# Edits to a helical minibinder against a bacterial LHH domain-containing protein

The target was an LHH domain-containing protein from bacteria, and the sequence used may represent a single domain of it.

Target sequence: MCTIEGTGKLKLDKPVAGDNVGVNLRTQNSREAYLKKQGFQDHHIISDKNKLTKNHELLDESGYNLQSRNNKMFLPTDESLHPTRSIHKGKHTNSVSENLARQMDEVVEHGRANGWKQEQYNDAIRDIVSNERQLLREGSRALNKNKRPWAE

Starting binder sequence (93 residues): MKKYLRKIIVALSDYLDGSNDKKVAIEEIREVLKLARKNLALSPRLDRRIERFLENIANPKVSKEEVLEKTEEMLAILDKALRKAEAAEAAAQ

Structure prediction before any mutation:
């Protein structure tokens, strides 16, 4: 008998169905892409576009970076996407940035009166951001007329 | 169900990105569980997995590296649950 051996081929192995596993969420970039696909927008808590906040004196005094994740959060573009966070849909009213700018002015005035250094200014702007983030997280801060029923 | 899953996903994403600390993330997720239980919006199995996850990461003896690993694992579980809910909704249309 001639020895006829089948070649063990690659071919009989089908790709594993791992392609239908969820997206990779290990990196900041992959999480951002994921959330945008889910209908969220990445919102600057202190606006980097509004004339009252984008170049505010407190930024220089504190060294605070408006592009840091500390100043950003994902907000839903529709109330059905998330149960509590403020809605990010459409043009924001100027009043939100005007309110933040007044708080930032007060910090600068207080810091100058008390001889603050950069670290104290940085702590203060982080407190402003933290308080606003909480309001946005609970939906109490309306960004415009597209708001939660309990928002003011 | 889907909006509650998204709330947890966003809270954990904020934590992994350094926007919130662990304590804030835990508090936000506990609030979600209260809301979801009121509305019967999560399966008992998923509810138990989330509860165990919170117990693990709240334990001060668990290393930061293990917390991060467990958080990434929980995100994968939540994404899978979200995709299943989306598929079930599409099939019912």
């Amino acid at each position: 008998m001639c020895t006829i051996e089948g070649t063990g081929k690659l071919k009989l192995d089908k790709p594993v169905a791992g392609d239908n596993v969820g997206v990779n969420l290990r990196t900041q970039n992959s999480r951002e892409a994921y959330l945008k696909k889910q209908g969220f927008q990445d919102h600057h808590i202190i606006s980097d576009k509004n004339k009252l906040t984008k170049n505010h004196e407190l930024l220089d005094e504190s060294g605070y970076n408006l592009q840091s994740r500390n100043n950003k959060m994902f907000l839903p573009t529709d109330e059905s996407l998330h149960p509590t966070r403020s809605i990010h849909k459409g043009k924001h009213t100027n009043s939100v940035s005007e309110n933040l700018a007044r708080q930032m002015d007060e910090v600068v005035e207080h810091g100058r009166a008390n001889g603050w250094k950069q670290e104290q200014y940085n702590d203060a702007i982080r407190d402003i951001v933290s308080n606003e983030r909480q309001l946005l997280r609970e939906g109490s801060r309306a960004l415009n007329k597209n708001k939660r029923p309990w928002a003011e | 169900m889907k909006k509650y899953l998204r709330k947890i996903i966003v809270a954990l994403s904020d934590y992994l990105d350094g926007s919130n600390d662990k304590k804030v993330a835990i508090e936000e997720i506990r609030e979600v569980l209260k809301l979801a239980r009121k509305n019967l919006a999560l399966s008992p199995r998923l509810d138990r997995r989330i509860e165990r996850f919170l117990e693990n990461i709240a334990n001060p003896k668990v290393s930061k590296e293990e917390v991060l690993e467990k958080t990434e694992e929980m995100l994968a579980i939540l994404d899978k649950a979200l995709r299943k809910a989306e598929a079930a909704e599409a099939a019912a249309q």

The site spanned helices, strands and loops of the target. It combined nonpolar and aromatic side chains (L25, Y34, L35, F40, F74), a loop running from H82 to R85, and several other arginines (R26, R31, R69, R133, R137). The binder met it mainly through helix 1, with support from the following loop and helices 2 and 4.

All structures and binding effects described here were computed rather than measured, and they may be mistaken. Each variant was made from the best design so far and compared with it.

## Variant 1: K3N and S13Y

Together, K3N and S13Y in helix 1 gave a large predicted loss. Binder K3 had rested against target H82 and P83, while S13 grazed target R31 and L35. The variant could not be placed reliably. Tyrosine may have been too bulky for the serine's space, but neither edit was tested alone.

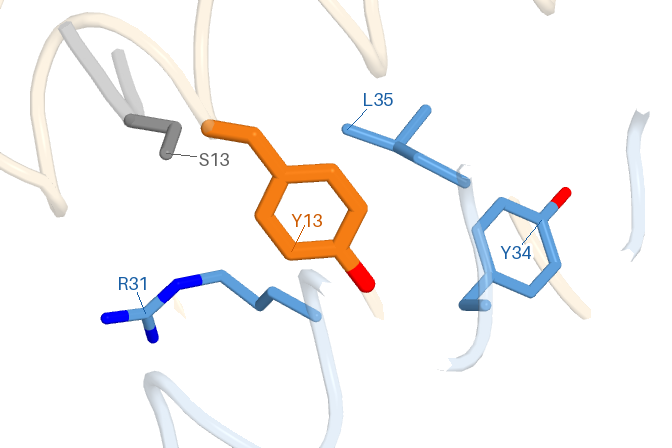
S13Y near target R31, Y34 and L35, with the old side chain in gray, the new one in orange and target residues in blue. Here and below, any dashes link polar atoms that lie close in one sampled model; the text goes by what most predictions agree on, which may be fewer bonds.

## Variant 2: I9L and E86A

The variant with I9L in helix 1 and E86A in helix 4 ranked lower. Binder I9 had touched target Y34, and leucine also reached L25, R31 and L35. Alanine gave up a marginal contact with target Q38. The binder shifted, and its K3 and Y4 lost their contacts with the target's H82–P83 segment, which may have outweighed the additions.

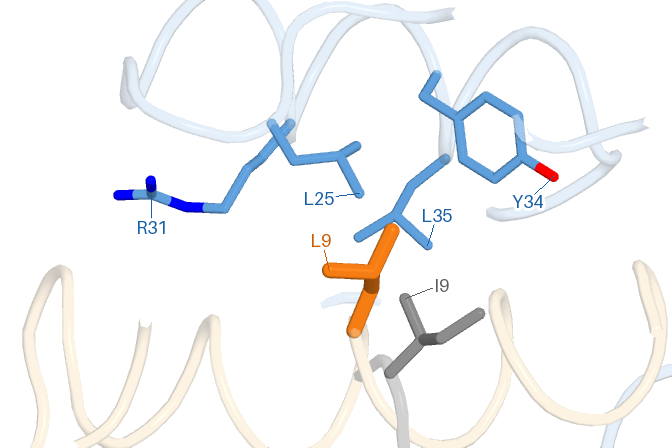
I9L with target L25, R31, Y34 and L35.

## Variant 3: D17N

D17N, in helix 1, was computed to be unfavorable. The aspartate had formed a salt bridge with target R31 and touched Q28 and R69. Asparagine stayed against target Q28 but offered R31 only a hydrogen bond. Because the two side chains are similar in shape, the missing charge was the likely cost.

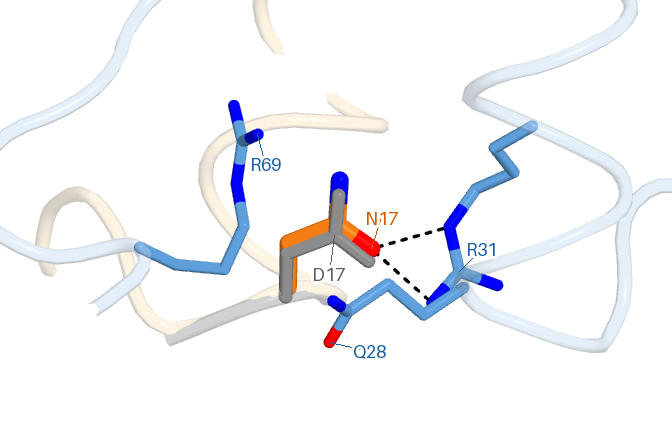
D17N with target Q28, R31 and R69.

## Variant 4: R83K

The predicted effect of R83K in helix 4 was strongly negative. The arginine had donated a hydrogen bond to the backbone of target V21, and no dependable binding arrangement emerged with lysine. Since the charge was preserved, arginine's reach or hydrogen-bonding geometry probably mattered.

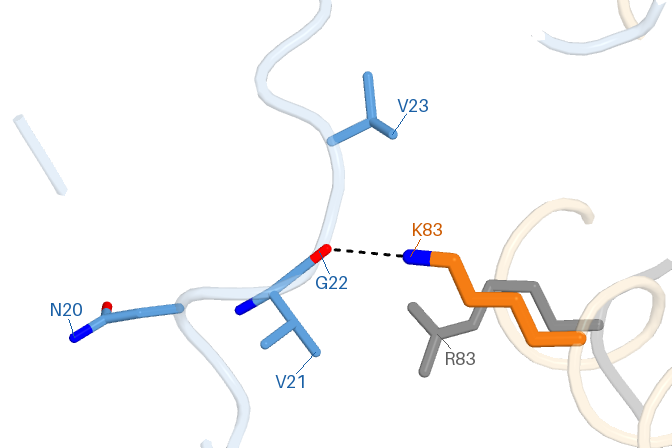
R83K beside target N20, V21, G22 and V23.

## Variant 5: D17F

D17F ranked far lower and left the binder's placement uncertain. Phenylalanine could not reproduce the aspartate's salt bridge with target R31, and its rigid ring may have fitted poorly near target Q28 and R69.

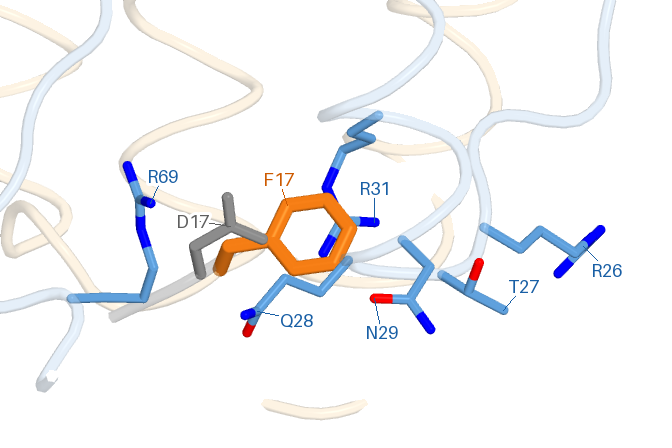
D17F laid onto the earlier design's pose, near target Q28, R31 and R69.

## Variant 6: Y4M

Y4M in helix 1 produced a predicted gain and was carried forward. Tyrosine had leaned on target P83, whereas methionine made no persistent contact in this model. Nearby, binder K3 reached target S80, and binder R6 hydrogen-bonded to the backbone of target L81. The benefit may therefore have been indirect.

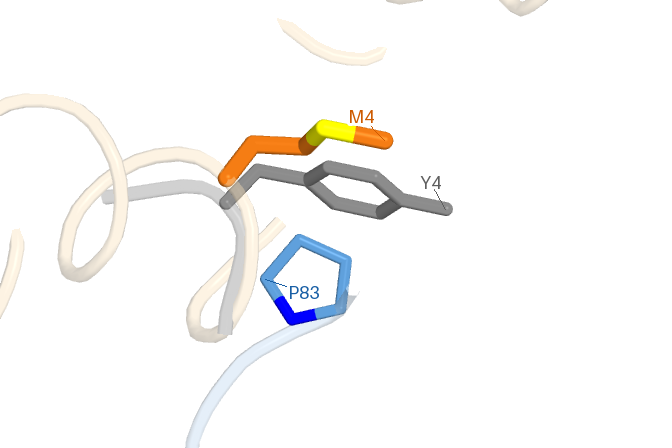
Y4M beside target P83.

## Variant 7: K3L

On the Y4M design, K3L was computed to be highly unfavorable. Leucine retained the lysine's contacts with target S80, H82 and P83 and added L81. However, binder R6 lost its contact with target F40 and its hydrogen bond to L81, and binder I9 left target Y34. These losses along helix 1 may explain the result.

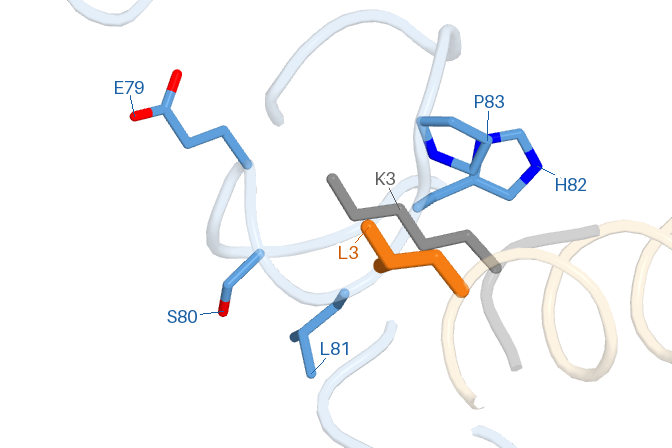
K3L with target S80, L81, H82 and P83.

## Variant 8: K3E and I9N

Combining K3E with I9N led to a large predicted loss. The first edit reversed a charge beside target S80, H82 and P83, and the second put a polar amide where isoleucine had met target Y34. The complex was not modelled with confidence, and either edit could have been responsible.

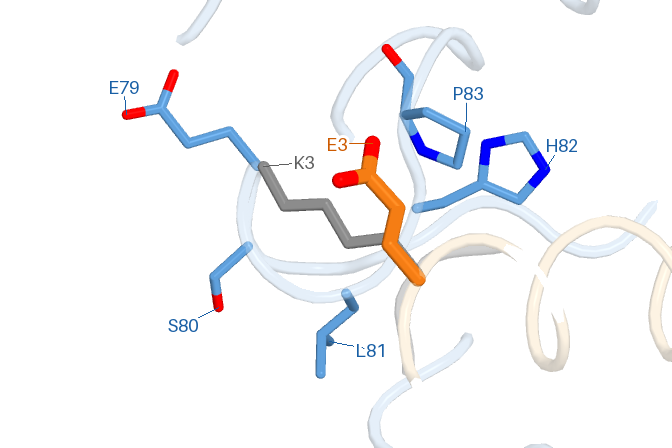
K3E laid onto the earlier design's pose, beside target residues E79 to P83.

## Variant 9: V24K

V24K, in helix 2, had a negative predicted effect. Valine had lain against target R137, and lysine brought a positive charge close to that arginine, suggesting repulsion. The hydrogen bond from binder R6 to target L81 also disappeared.

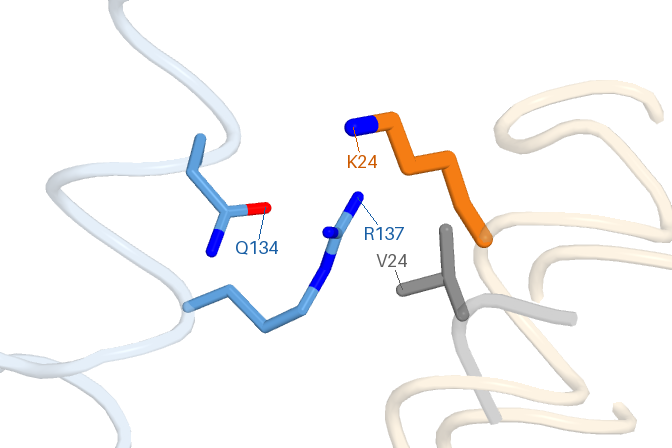
V24K with target Q134 and R137.

## Variant 10: S13D and E28Q

With S13D in helix 1 and E28Q in helix 2, the design ranked far lower. Binder S13 had lightly touched target R31 and L35, and E28 had formed a salt bridge with target R85. No reliable pose was found. Burying an aspartate and neutralizing the glutamate were both plausible costs, and they could not be separated.

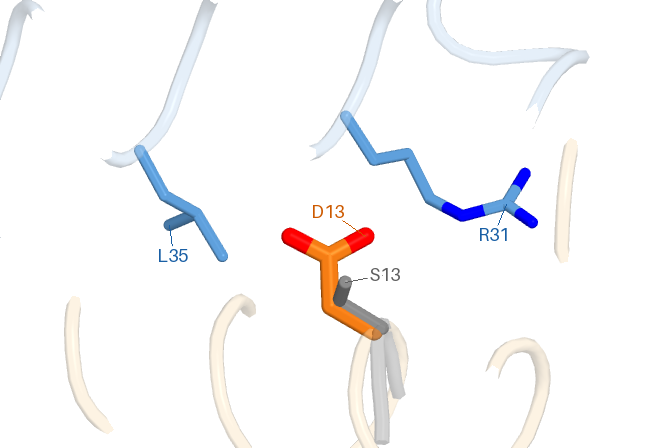
S13D laid onto the earlier design's pose, near target R31 and L35.

## Variant 11: K7G

K7G in helix 1 was computed to be favorable and joined Y4M in the best design so far. Lysine had pressed against target H82 and P83, which glycine only brushed. Binder K3 gained contact with target L81, and binder V10 with target L35. Glycine usually destabilizes a helix, but here removing the side chain may have let helix 1 settle more comfortably against the target loop.

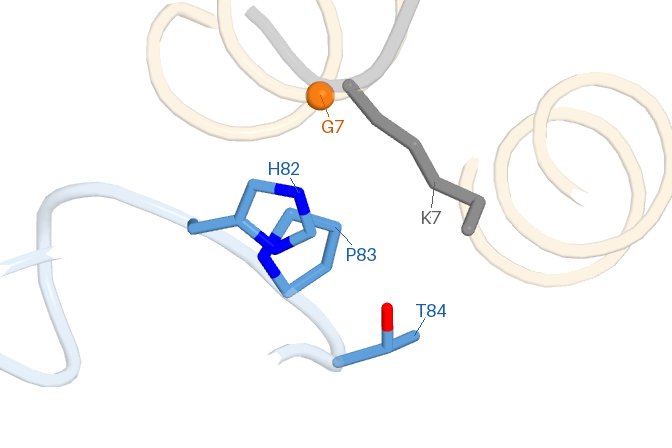
K7G with target H82, P83 and T84.

## Variant 12: K3L

Repeated on the design carrying K7G, K3L ranked about the same and was not retained. Leucine and lysine both contacted target S80 through P83, and binder N20 gained a hydrogen bond to target R133. The contrast with variant 7 suggested that tolerance for leucine depended on position 7, a helical turn away.

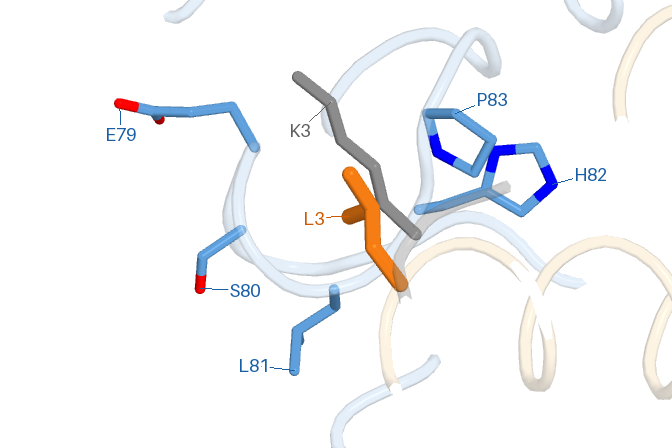
K3L beside target residues E79 to P83.

## Variant 13: D14L

A large predicted loss followed D14L in helix 1. The aspartate had formed a salt bridge with target R85, and the leucine variant had no well-defined pose. Replacing an arginine's charge partner with a hydrocarbon side chain was the probable cause.

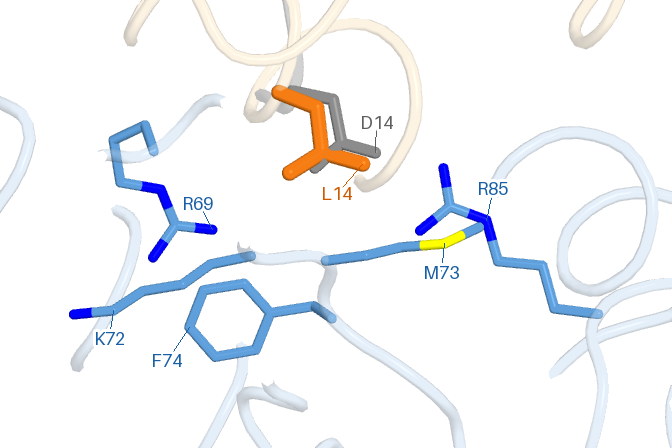
D14L laid onto the earlier design's pose, near target R69, K72, M73, F74 and R85.

## Variant 14: D17L

The predicted effect of D17L was roughly neutral, and the aspartate stayed. Leucine gave up the salt bridge with target R31 but removed a negative charge near target E32, and it lay against Q28, R31, E32 and F74. Nonpolar contact may have offset the lost bridge in a way that asparagine and phenylalanine could not, although those were tested on the starting design.

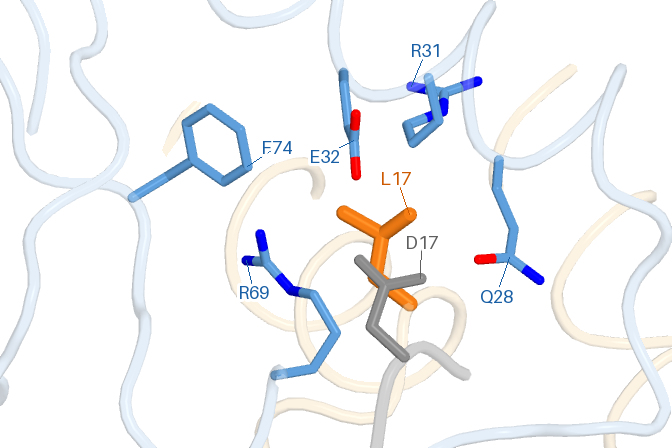
D17L with target Q28, R31, E32, R69 and F74.

## Variant 15: L82V and E86Y

The helix 4 edits L82V and E86Y were jointly computed to be unfavorable. Valine lost the leucine's faint contacts with target Y34 and Q38. Binder E86 had skimmed target Q38, whereas tyrosine met target L12 through P15. The pose moved, and binder D79 lost its hydrogen bond to target Y34, so the new patch may have come at the expense of the established interface.

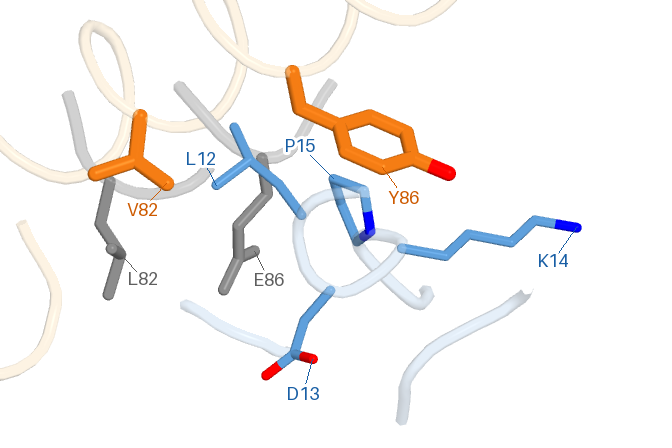
E86Y and L82V with target L12, D13, K14 and P15, with the old binder laid onto the new pose.

## Variant 16: M4Y and N20V

The variant combining M4Y with N20V, in the loop after helix 1, ranked higher, and both edits were carried forward. Binder M4 had by then come to touch target P83, as did the restored tyrosine. Binder N20 had only grazed target R133 and R137, whereas valine sat against R133, perhaps using the arginine's aliphatic stem. The gain could not be assigned to either edit alone.

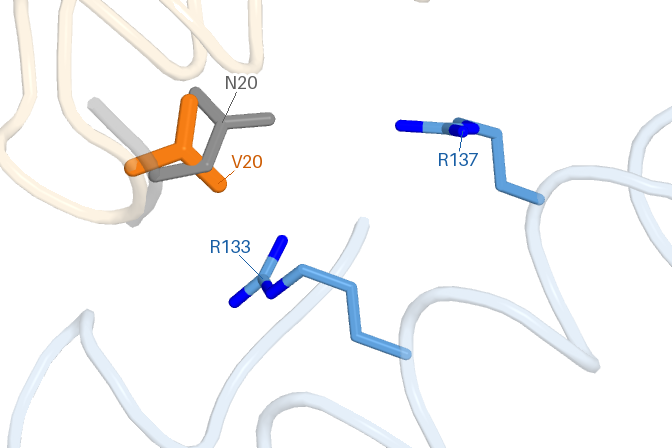
N20V with target R133 and R137.

## Variant 17: V10A and E72M

V10A in helix 1 and E72M in helix 4 left the ranking essentially unchanged and were not kept. Alanine scarcely reached target L35 and R85, where valine had rested. Methionine replaced the glutamate's salt bridge to target R26 with packing against L25 and R26. Binder D17 also gained a salt bridge with target R69, so gains and losses may have cancelled.

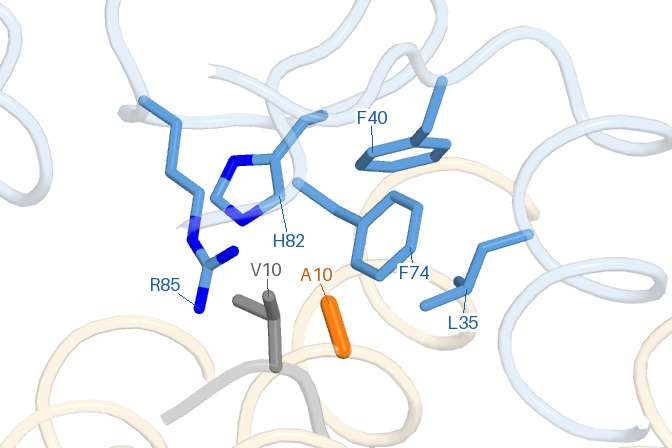
V10A with target L35, F40, F74, H82 and R85.

## The final design: K7G and N20V

Variant 16 was the best overall and ranked far higher than the start, with a confidently predicted interface. Because position 4 had returned to tyrosine, it differed from the start only by K7G and N20V.

Final binder sequence: MKKYLRGIIVALSDYLDGSVDKKVAIEEIREVLKLARKNLALSPRLDRRIERFLENIANPKVSKEEVLEKTEEMLAILDKALRKAEAAEAAAQ

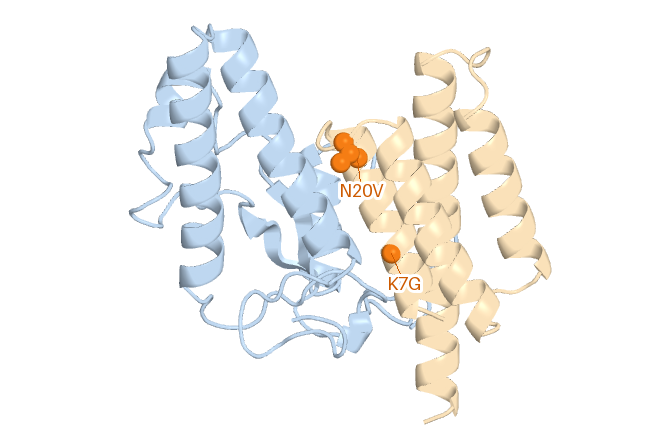
The final complex, with the target in pale blue, the binder in pale orange and side chains that differ from the start as orange spheres.

## What the predictions favored

The predictions favored acidic binder side chains facing the target's arginines. In the final model, binder D14 paired with target R85 and R133, D17 with target R31, E28 with target R85, E27 and E31 with target R137, and E72 with target R26. Position 14 appeared to need its charge, whereas position 17 accepted leucine as an alternative.

Helix 1 carried much of the remaining interface. Its nonpolar I9, V10 and L16 met target Y34, L35 and R31, respectively, and its R6 hydrogen-bonded to target Q38. From helix 4, L75 covered target L25 and D79 hydrogen-bonded to target Y34. Beside target H82 and P83, the predictions preferred glycine to lysine at binder position 7, and leucine matched lysine at position 3 only with that glycine present. Valine at binder position 20 was favored in combination with Y4. Arginine was preferred to lysine at binder position 83, although its backbone contact was not evident in the final model.

The predictions argued against a positive charge beside target R137, leucine at binder position 14, and asparagine or phenylalanine at position 17. Less directly, because the evidence came from paired edits, they also argued against enlarging binder S13 and against adding contacts that shifted the binder away from its existing ones.